# Mutating a helical minibinder against a HEPN domain-containing protein

Target, a HEPN domain-containing protein from Terriglobia: MAFADELLDLARRIASLDGVNPQQASLRRAVSTAYYALFHLAIGEATANWSQSELRPLLGRVFEHGKMKQACSRLLGGKSDIPPFEKRATPEDHLRAVAKAFVQAQEQREDADDADYDVAAPWSRGQVEAQIESVADAFRSWTAIRGRPDAQEFLVLLLGPKQRRGQA

Starting binder: SKKRIKELKEEIWDLFIEVLIKQVSYQKLVESIGASPEVEKEYEDFIKEKEEIVDKLLIELKKELEK

The two are predicted to dock like this:
């Protein structure tokens, strides 16, 4: 089982950790864990063919995840209407589903991790479970197109952007 | 040092992205018209060279992080 899959399973376990009385700390952690599952899906796919397997985790830590939302927003181009999985007829449909999930997951992680934002509305278990399912749905779309040149090109667009000034 | 760690990460990042771009370009070429033995050799040599450089930088980065 790949690390990204382990993180997705962990997000599910955290979301249900507190039984019938969900705690905000658990729910917020589940949201951020689901985001990291998507991040590690991208890193794992990008580094999968690296010859030295013991160096892959360090290679993955070189990348900054703060630019991924911007890259995904550009790919979406304002088109937020993503058909259900069974109606995603083209690789582009799948890629847009993945890109939308990245944007949403990063926004939700930011809201969940913001320790300075104590007026935020509480997360419900239902909202957290819906967010985790959004990530799982993106995993399914990625699996449908992985290995294709356009899917690999998406990884370049996702991971390639960094600070353009060179001194940052 | 922290400055050296930043330099290593930036160099590793740039080189790895070059590898990804080359892999995508090569895959597209193979799927459209195929690759000659010469083009295939050039690709393989490029990948081997870049991987070797990045692996050495990763080892150096690991040492810098462990101090």
């Amino acid at each position: 089982m790949a690390f990204a899959d382990e993180l997705l399973d962990l997000a599910r376990r955290i979301a249900s950790l507190d039984g019938v009385n969900p705690q905000q700390a658990s729910l917020r952690r589940a949201v951020s864990t689901a985001y990291y599952a998507l991040f590690h899906l991208a890193i794992g796919e990008a580094t999968a063919n690296w010859s030295q397997s013991e160096l892959r985790p360090l290679l993955g830590r070189v990348f900054e995840h703060g630019k991924m939302k911007q890259a995904c927003s550009r790919l979406l181009g304002g088109k937020s209407d993503i058909p259900p999985f069974e109606k995603r007829a083209t690789p582009e449909d799948h890629l847009r589903a993945v890109a939308k999930a990245f944007v949403q997951a990063q926004e939700q992680r930011e809201d969940a991790d913001d320790a300075d934002y104590d007026v935020a509305a509480p997360w419900s278990r239902g909202q957290v479970e819906a967010q985790i399912e959004s990530v799982a749905d993106a995993f399914r779309s990625w699996t449908a197109i992985r290995g294709r040149p356009d899917a690999q090109e998406f990884l370049v667009l996702l991971l390639g952007p960094k600070q353009r000034r060179g001194q940052a | 040092s922290k400055k050296r760690i930043k330099e290593l990460k930036e160099e590793i990042w740039d080189l790895f992205i070059e590898v990804l771009i080359k892999q995508v370009s090569y895959q597209k070429l193979v799927e459209s018209i195929g690759a000659s033995p010469e083009v295939e050799k050039e690709y393989e040599d490029f990948i081997k060279e870049k991987e070797e450089i990045v692996d050495k930088l990763l080892i150096e980065l690991k040492k810098e992080l462990e101090k």

All structures and binding effects here were computed, and none was tested experimentally.

## Along the binder's two helices

In step 1, carrying I21S, Q23R and L61M, the binder was predicted to bind better than the starting design. On helix 2, M61 kept leucine's contact with target L58 and also reached target V62, plausibly through its longer, flexible side chain. On helix 1, S21 largely withdrew from target V156, while R23 grazed target N49. No mutation could be credited alone, and all three entered the running best.

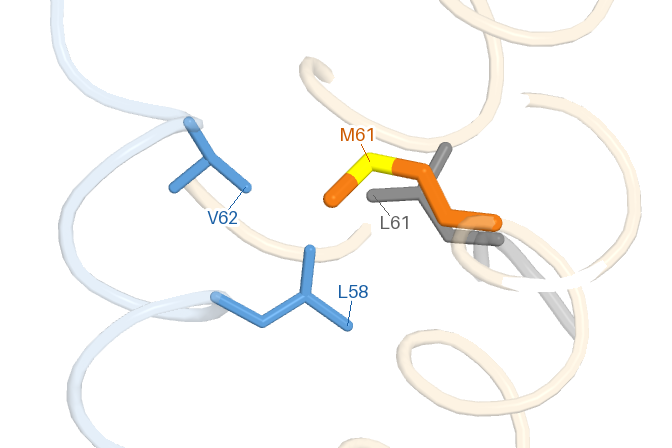
L61M beside target L58 and V62, with the old side chain gray, the new one orange and target residues blue. The close-ups each come from a single predicted structure, whose polar contacts are dashed; the text counts only contacts that most of the models share.

With S21A and V24I in step 2, the modelled complex appeared far less stable than the running best. A21 made no lasting contact, and I24 met target Q152 and E153 just as valine had. Binder D55 lost its hydrogen bond to target W50, but the local changes did little to explain so large a drop.

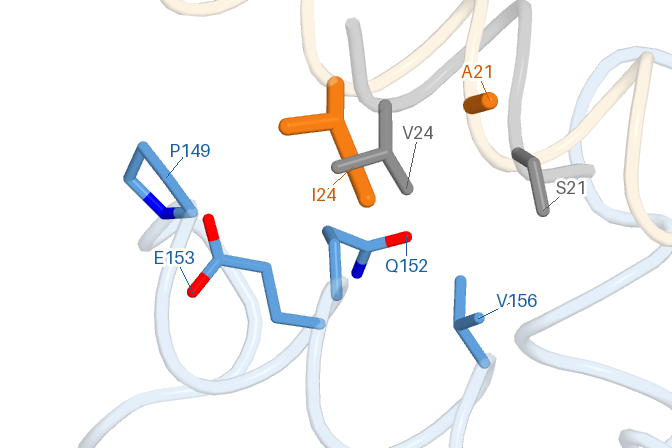
V24I and S21A with target P149, Q152, E153 and V156.

Step 3 combined E10K, R23P and E51I, which were predicted to strongly disfavor complex formation. The binder could no longer be placed reliably. E10 had contacted target K162 and R164, so lysine may have been repelled. Isoleucine could not replace E51's hydrogen bond to target S51, and proline tends to break helices.

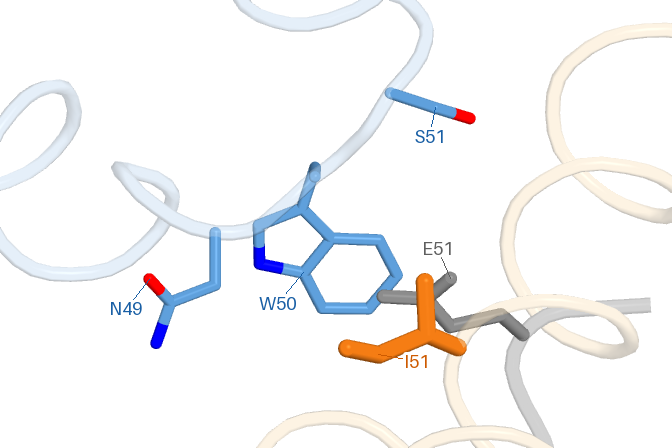
E51I with target N49, W50 and S51.

Step 4 set the I53K variant against the running best, and its predicted binding was inferior. Neither side chain stayed in touch with the target, so contacts offered no explanation.

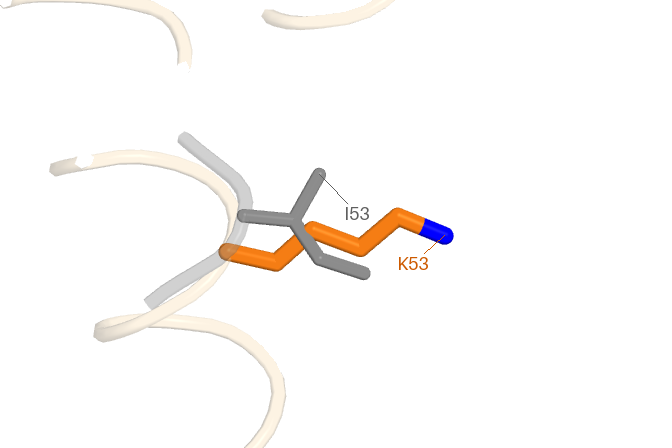
I53K, with no target residue close enough to draw.

Carrying R23L and K62W in step 5, the binder was impaired in predicted binding. L23 only brushed target N49 and Q152, and W62 rested against target L58 as lysine had, so the added hydrophobicity apparently bought little. Binder D14 also lost its salt bridge to target K162.

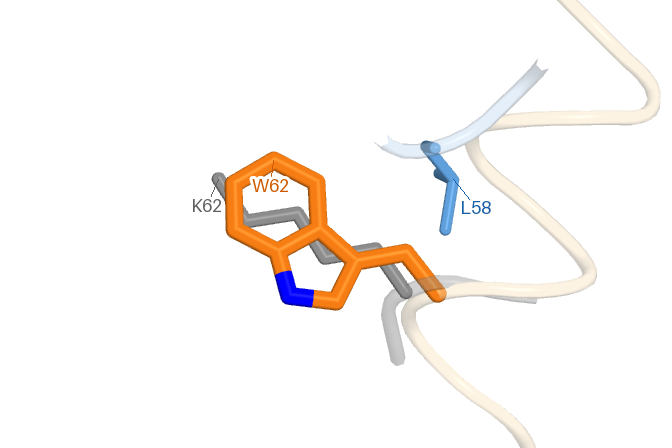
K62W beside target L58.

## Around target W50 and V62

With K9I alone in step 6, the modelled complex appeared much less stable. Isoleucine still touched target V62, but binder I12 slid from that residue to target L58, and binder W13 left target E64 and K162. Lysine may have helped seat this stretch of helix 1.

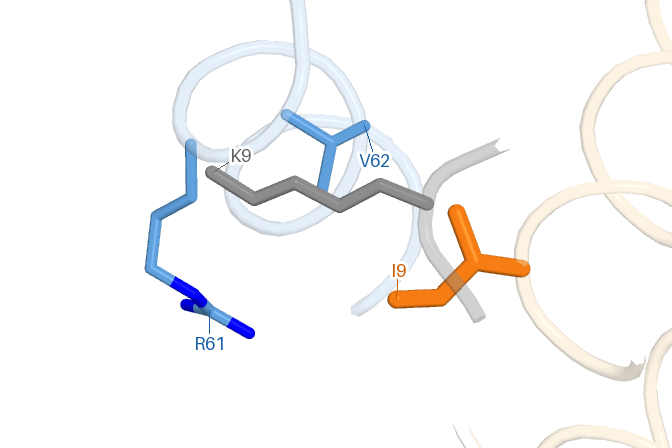
K9I with target R61 and V62.

K9E, F16M and L65S, in step 7, likely disfavored complex formation. E9 gained a salt bridge to target R61, while S65 gave up leucine's faint contacts. The F16 ring had nestled among target A46, T47, W50, L59 and F63. The slimmer methionine kept only W50 and L59 and added target L55, perhaps underfilling the pocket.

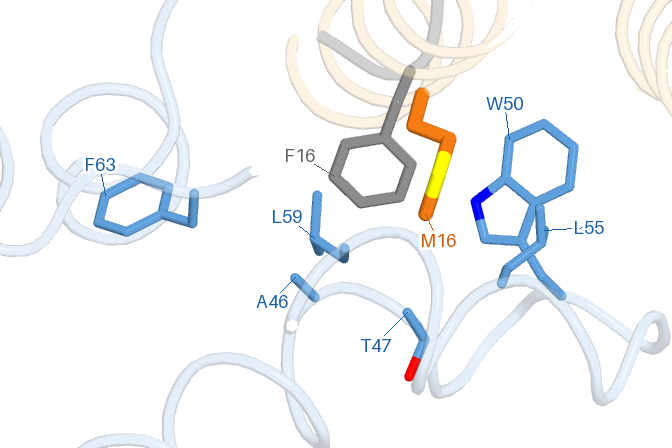
F16M with target A46, T47, W50, L55, L59 and F63.

In step 8, the L20V, V24Y and L58V variant was far inferior in predicted binding, and no dependable binding arrangement emerged. Binder L20 had leaned on target L155 and V156, and binder L58 on target L55, L58 and L59. Shorter valines may have left gaps, while tyrosine may have crowded target Q152 and E153.

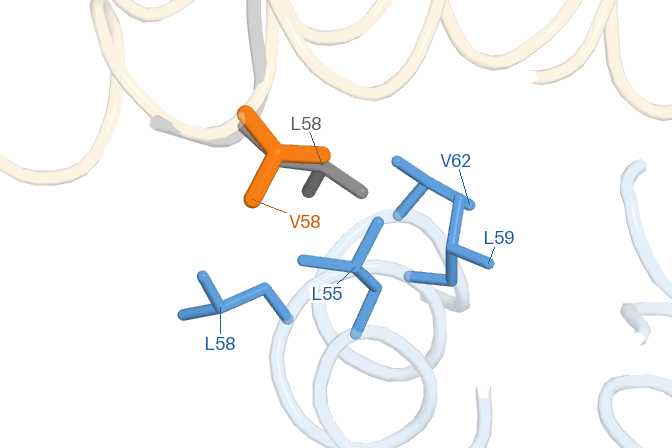
Binder L58V with target L55, L58, L59 and V62.

Carrying E51T and K62Y in step 9, the binder was expected to bind less well. T51 still touched target W50 but lacked glutamate's hydrogen bond to target S51, probably for want of reach. Binder D55 also lost its bond to W50, and Y62 merely preserved the contact with target L58.

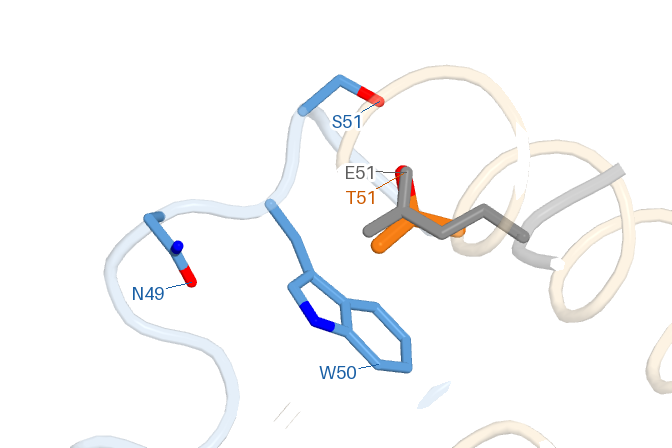
E51T with target N49, W50 and S51.

With E10Y, F16L and K62I in step 10, the modelled complex appeared less stable than the running best. Y10 traded glutamate's contacts with target K162 and R164 for a glancing one with Q163. The smaller L16 no longer reached target A46 or T47, and I62 stayed against target L58. New hydrogen bonds from binder R23 apparently did not compensate.

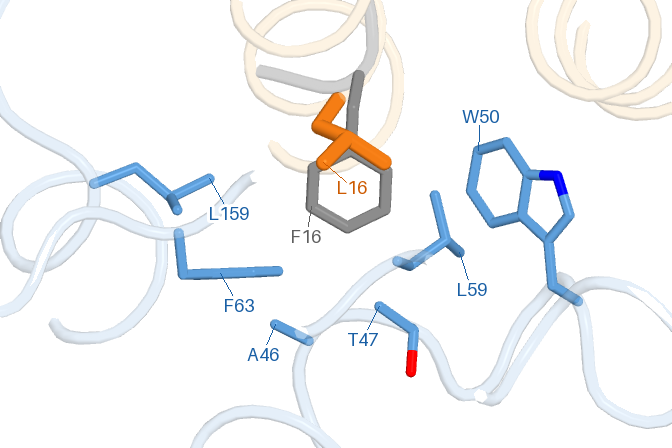
F16L with target A46, T47, W50, L59, F63 and L159.

F16W, alone in step 11, was predicted to strongly disfavor complex formation. Tryptophan met the same target residues as phenylalanine, but binder V19 lost touch with target W50. The larger ring may have wedged the surfaces apart. Together with the methionine and leucine variants, this suggested a pocket sized for phenylalanine.

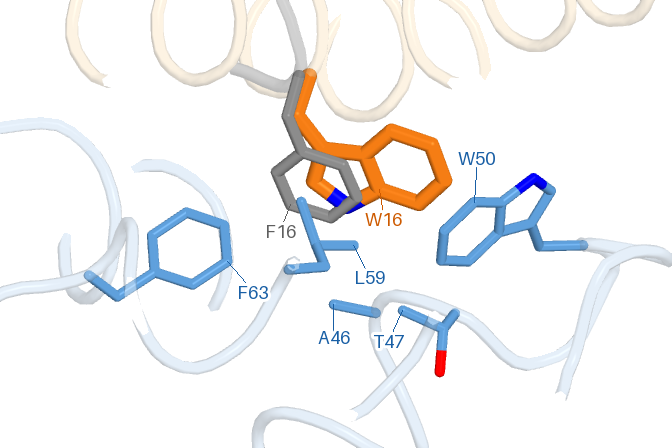
F16W among target A46, T47, W50, L59 and F63.

## From target P149 back along binder helix 1

In step 12, the K28Q and E31Y variant showed inferior predicted binding. K28 had lain against target P149 and formed a salt bridge with target E153, whereas neutral Q28 offered only a hydrogen bond to E153. Y31 retained glutamate's P149 contact, and binder Q27 lost its own. The missing charge pair was a plausible cost.

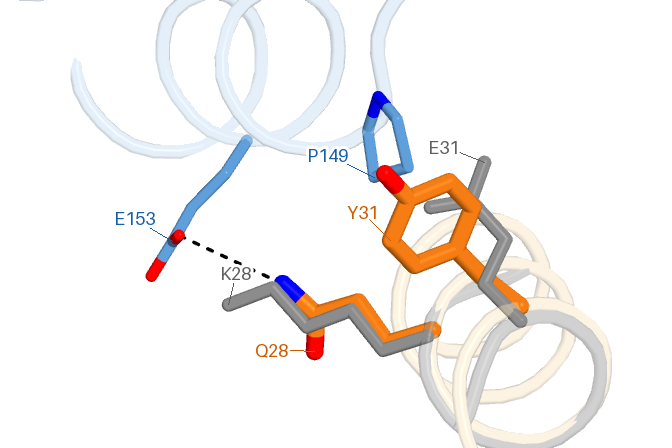
K28Q and E31Y with target P149 and E153.

Carrying I12A and K28N in step 13, the binder was impaired in modelled binding. A12 scarcely reached target V62, where isoleucine had supplied hydrophobic bulk. N28 lost the salt bridge to target E153 and only skimmed P149. Either shortening could have been responsible.

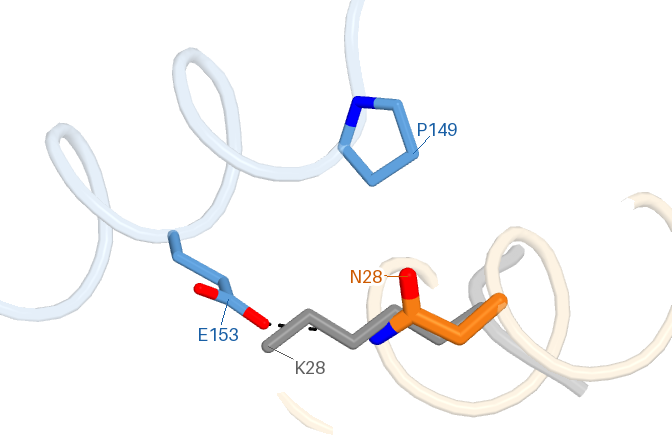
K28N with target P149 and E153.

With K9W, F16L and R23Q in step 14, the modelled complex appeared far less stable. W9 added target L58 to its V62 contact, and Q23 hydrogen-bonded to target N49. However, L16 lost target A46, T47 and L59 while picking up L159, again consistent with a poorly filled pocket, although the blame could not be assigned.

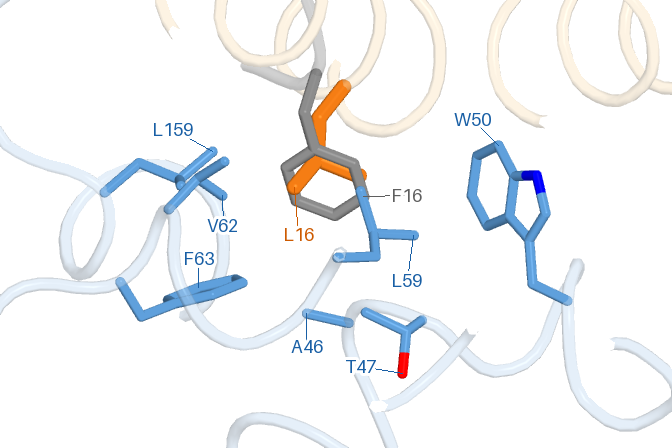
F16L with target A46, T47, W50, L59, V62, F63 and L159.

## Binder position 20 and its surroundings

L20Q, alone in step 15, likely favored complex formation and joined the running best. Leucine had rested against target L155 and V156. Glutamine instead hydrogen-bonded to target N49 and the backbone of target A46, while binder R23 and E51 gained bonds to the backbones of target N49 and S51, respectively. An amide apparently suited the polar groups bordering this site.

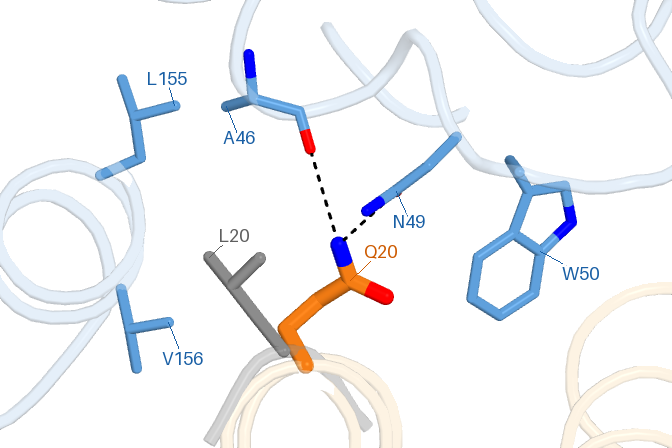
L20Q with target A46, N49, W50, L155 and V156.

In step 16, the Q27F and D55N variant was inferior to the new running best in predicted binding. F27 kept the contact with target P149, but its ring could not make glutamine's hydrogen bond to the backbone of target G147. N55 preserved aspartate's contacts, including the bond to target W50. This pointed toward position 27, though neither mutation was tried alone.

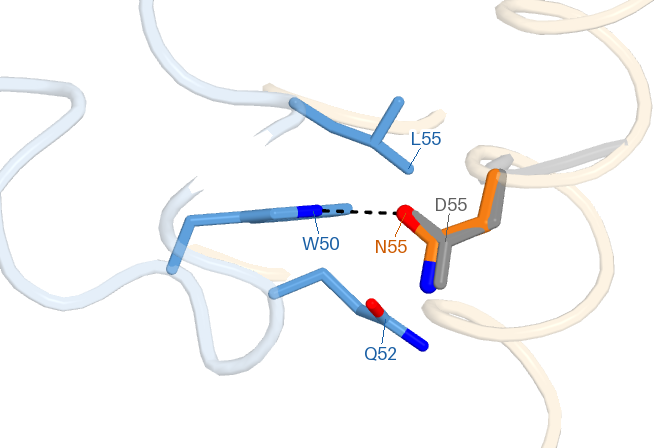
D55N with target W50, Q52 and L55.

Carrying K28V and V54Y in step 17, the binder was greatly impaired in predicted binding and shifted on the target. V28 lost the salt bridge to target E153. Y54 reached beyond target W50 to L59, and its bulk may have forced the move. Hydrogen bonds from binder W13, Q20 and D55 broke, and Q20 turned to target Q152.

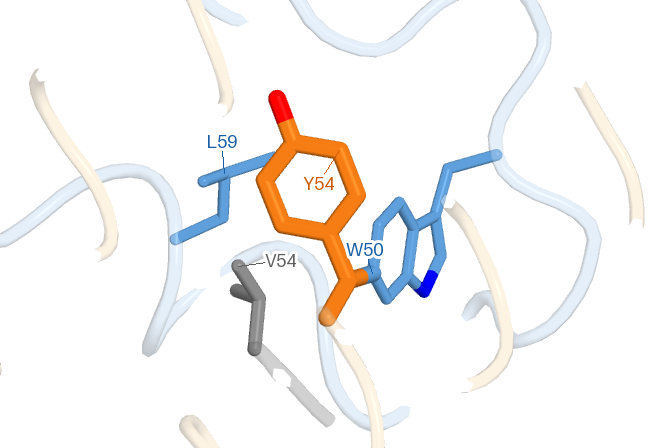
V54Y with target W50 and L59.

With Q20M in step 18, the modelled complex appeared less stable than the running best. Methionine exchanged the hydrogen bonds to target A46 and N49 for nonpolar contacts with A46, L155 and V156, much like the original leucine. This supported the inference that hydrogen bonding mattered more here than hydrophobic bulk.

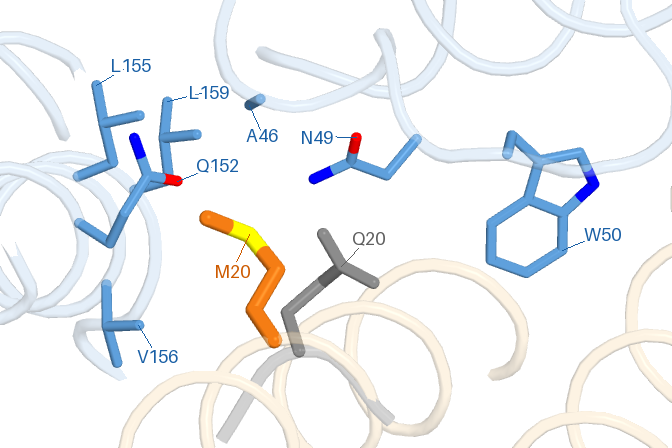
Q20M with target A46, N49, W50, Q152, L155, V156 and L159.

W13R and V24I, in step 19, likely favored complex formation, and both were kept. W13 had lain along target L159, G160 and P161, hydrogen-bonding to the L159 backbone. R13 still touched L159 but bonded to the backbone of target V62 and formed a salt bridge with target E64, despite the like charge of target K67 nearby. I24 added target P149 to valine's contacts, while binder Q20 lost its bond to A46. V24I had also been part of unfavorable step 2, so its own contribution remained uncertain.

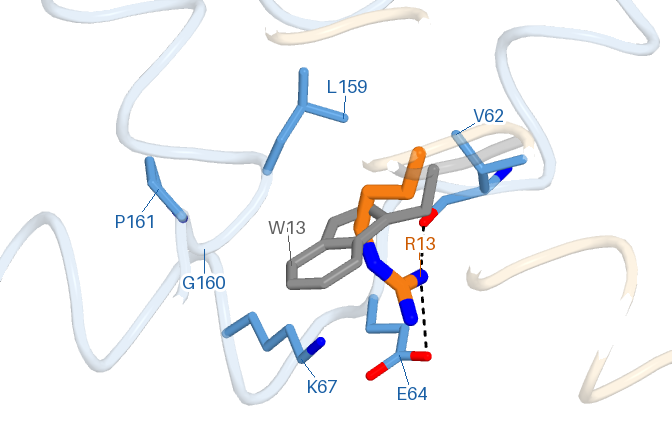
W13R with target V62, E64, K67, L159, G160 and P161.

## What this target wants

Step 19 gave the best design overall, combining W13R, Q20Q's parent mutation L20Q, I21S, Q23R, V24I and L61M. Its interface was modelled confidently, and its predicted binding was far better than the starting design's.

Final binder: SKKRIKELKEEIRDLFIEVQSKRISYQKLVESIGASPEVEKEYEDFIKEKEEIVDKLLIEMKKELEK

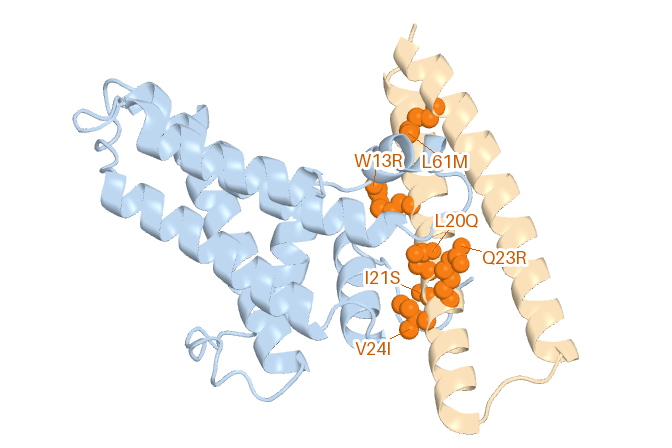
The final complex, with the target pale blue, the binder pale orange and side chains that differ from the start as orange spheres.

The predictions favored a snug hydrophobic center: binder F16 in the pocket lined by target W50, L59 and F63, compact V19 and V54 against W50, I12 against target V62, and binder L58 against target L55, L58 and L59.

Around it, they favored polar side chains with specific partners. Binder Q20 and R23 bonded to target N49, Q27 to the target G147 backbone, and E51 and D55 to target S51 and W50, respectively. Binder R13 and K28 supplied positive charges for target E64 and E153. Apart from Q20, these polar preferences rested on combined mutations.

The clearest changes to avoid were tryptophan at binder position 16, isoleucine at 9, methionine in place of Q20, and lysine at 53, even though that position lay off the interface. Combinations that shrank F16, removed K28's charge, enlarged V54 or introduced a helix proline were also predicted to bind worse.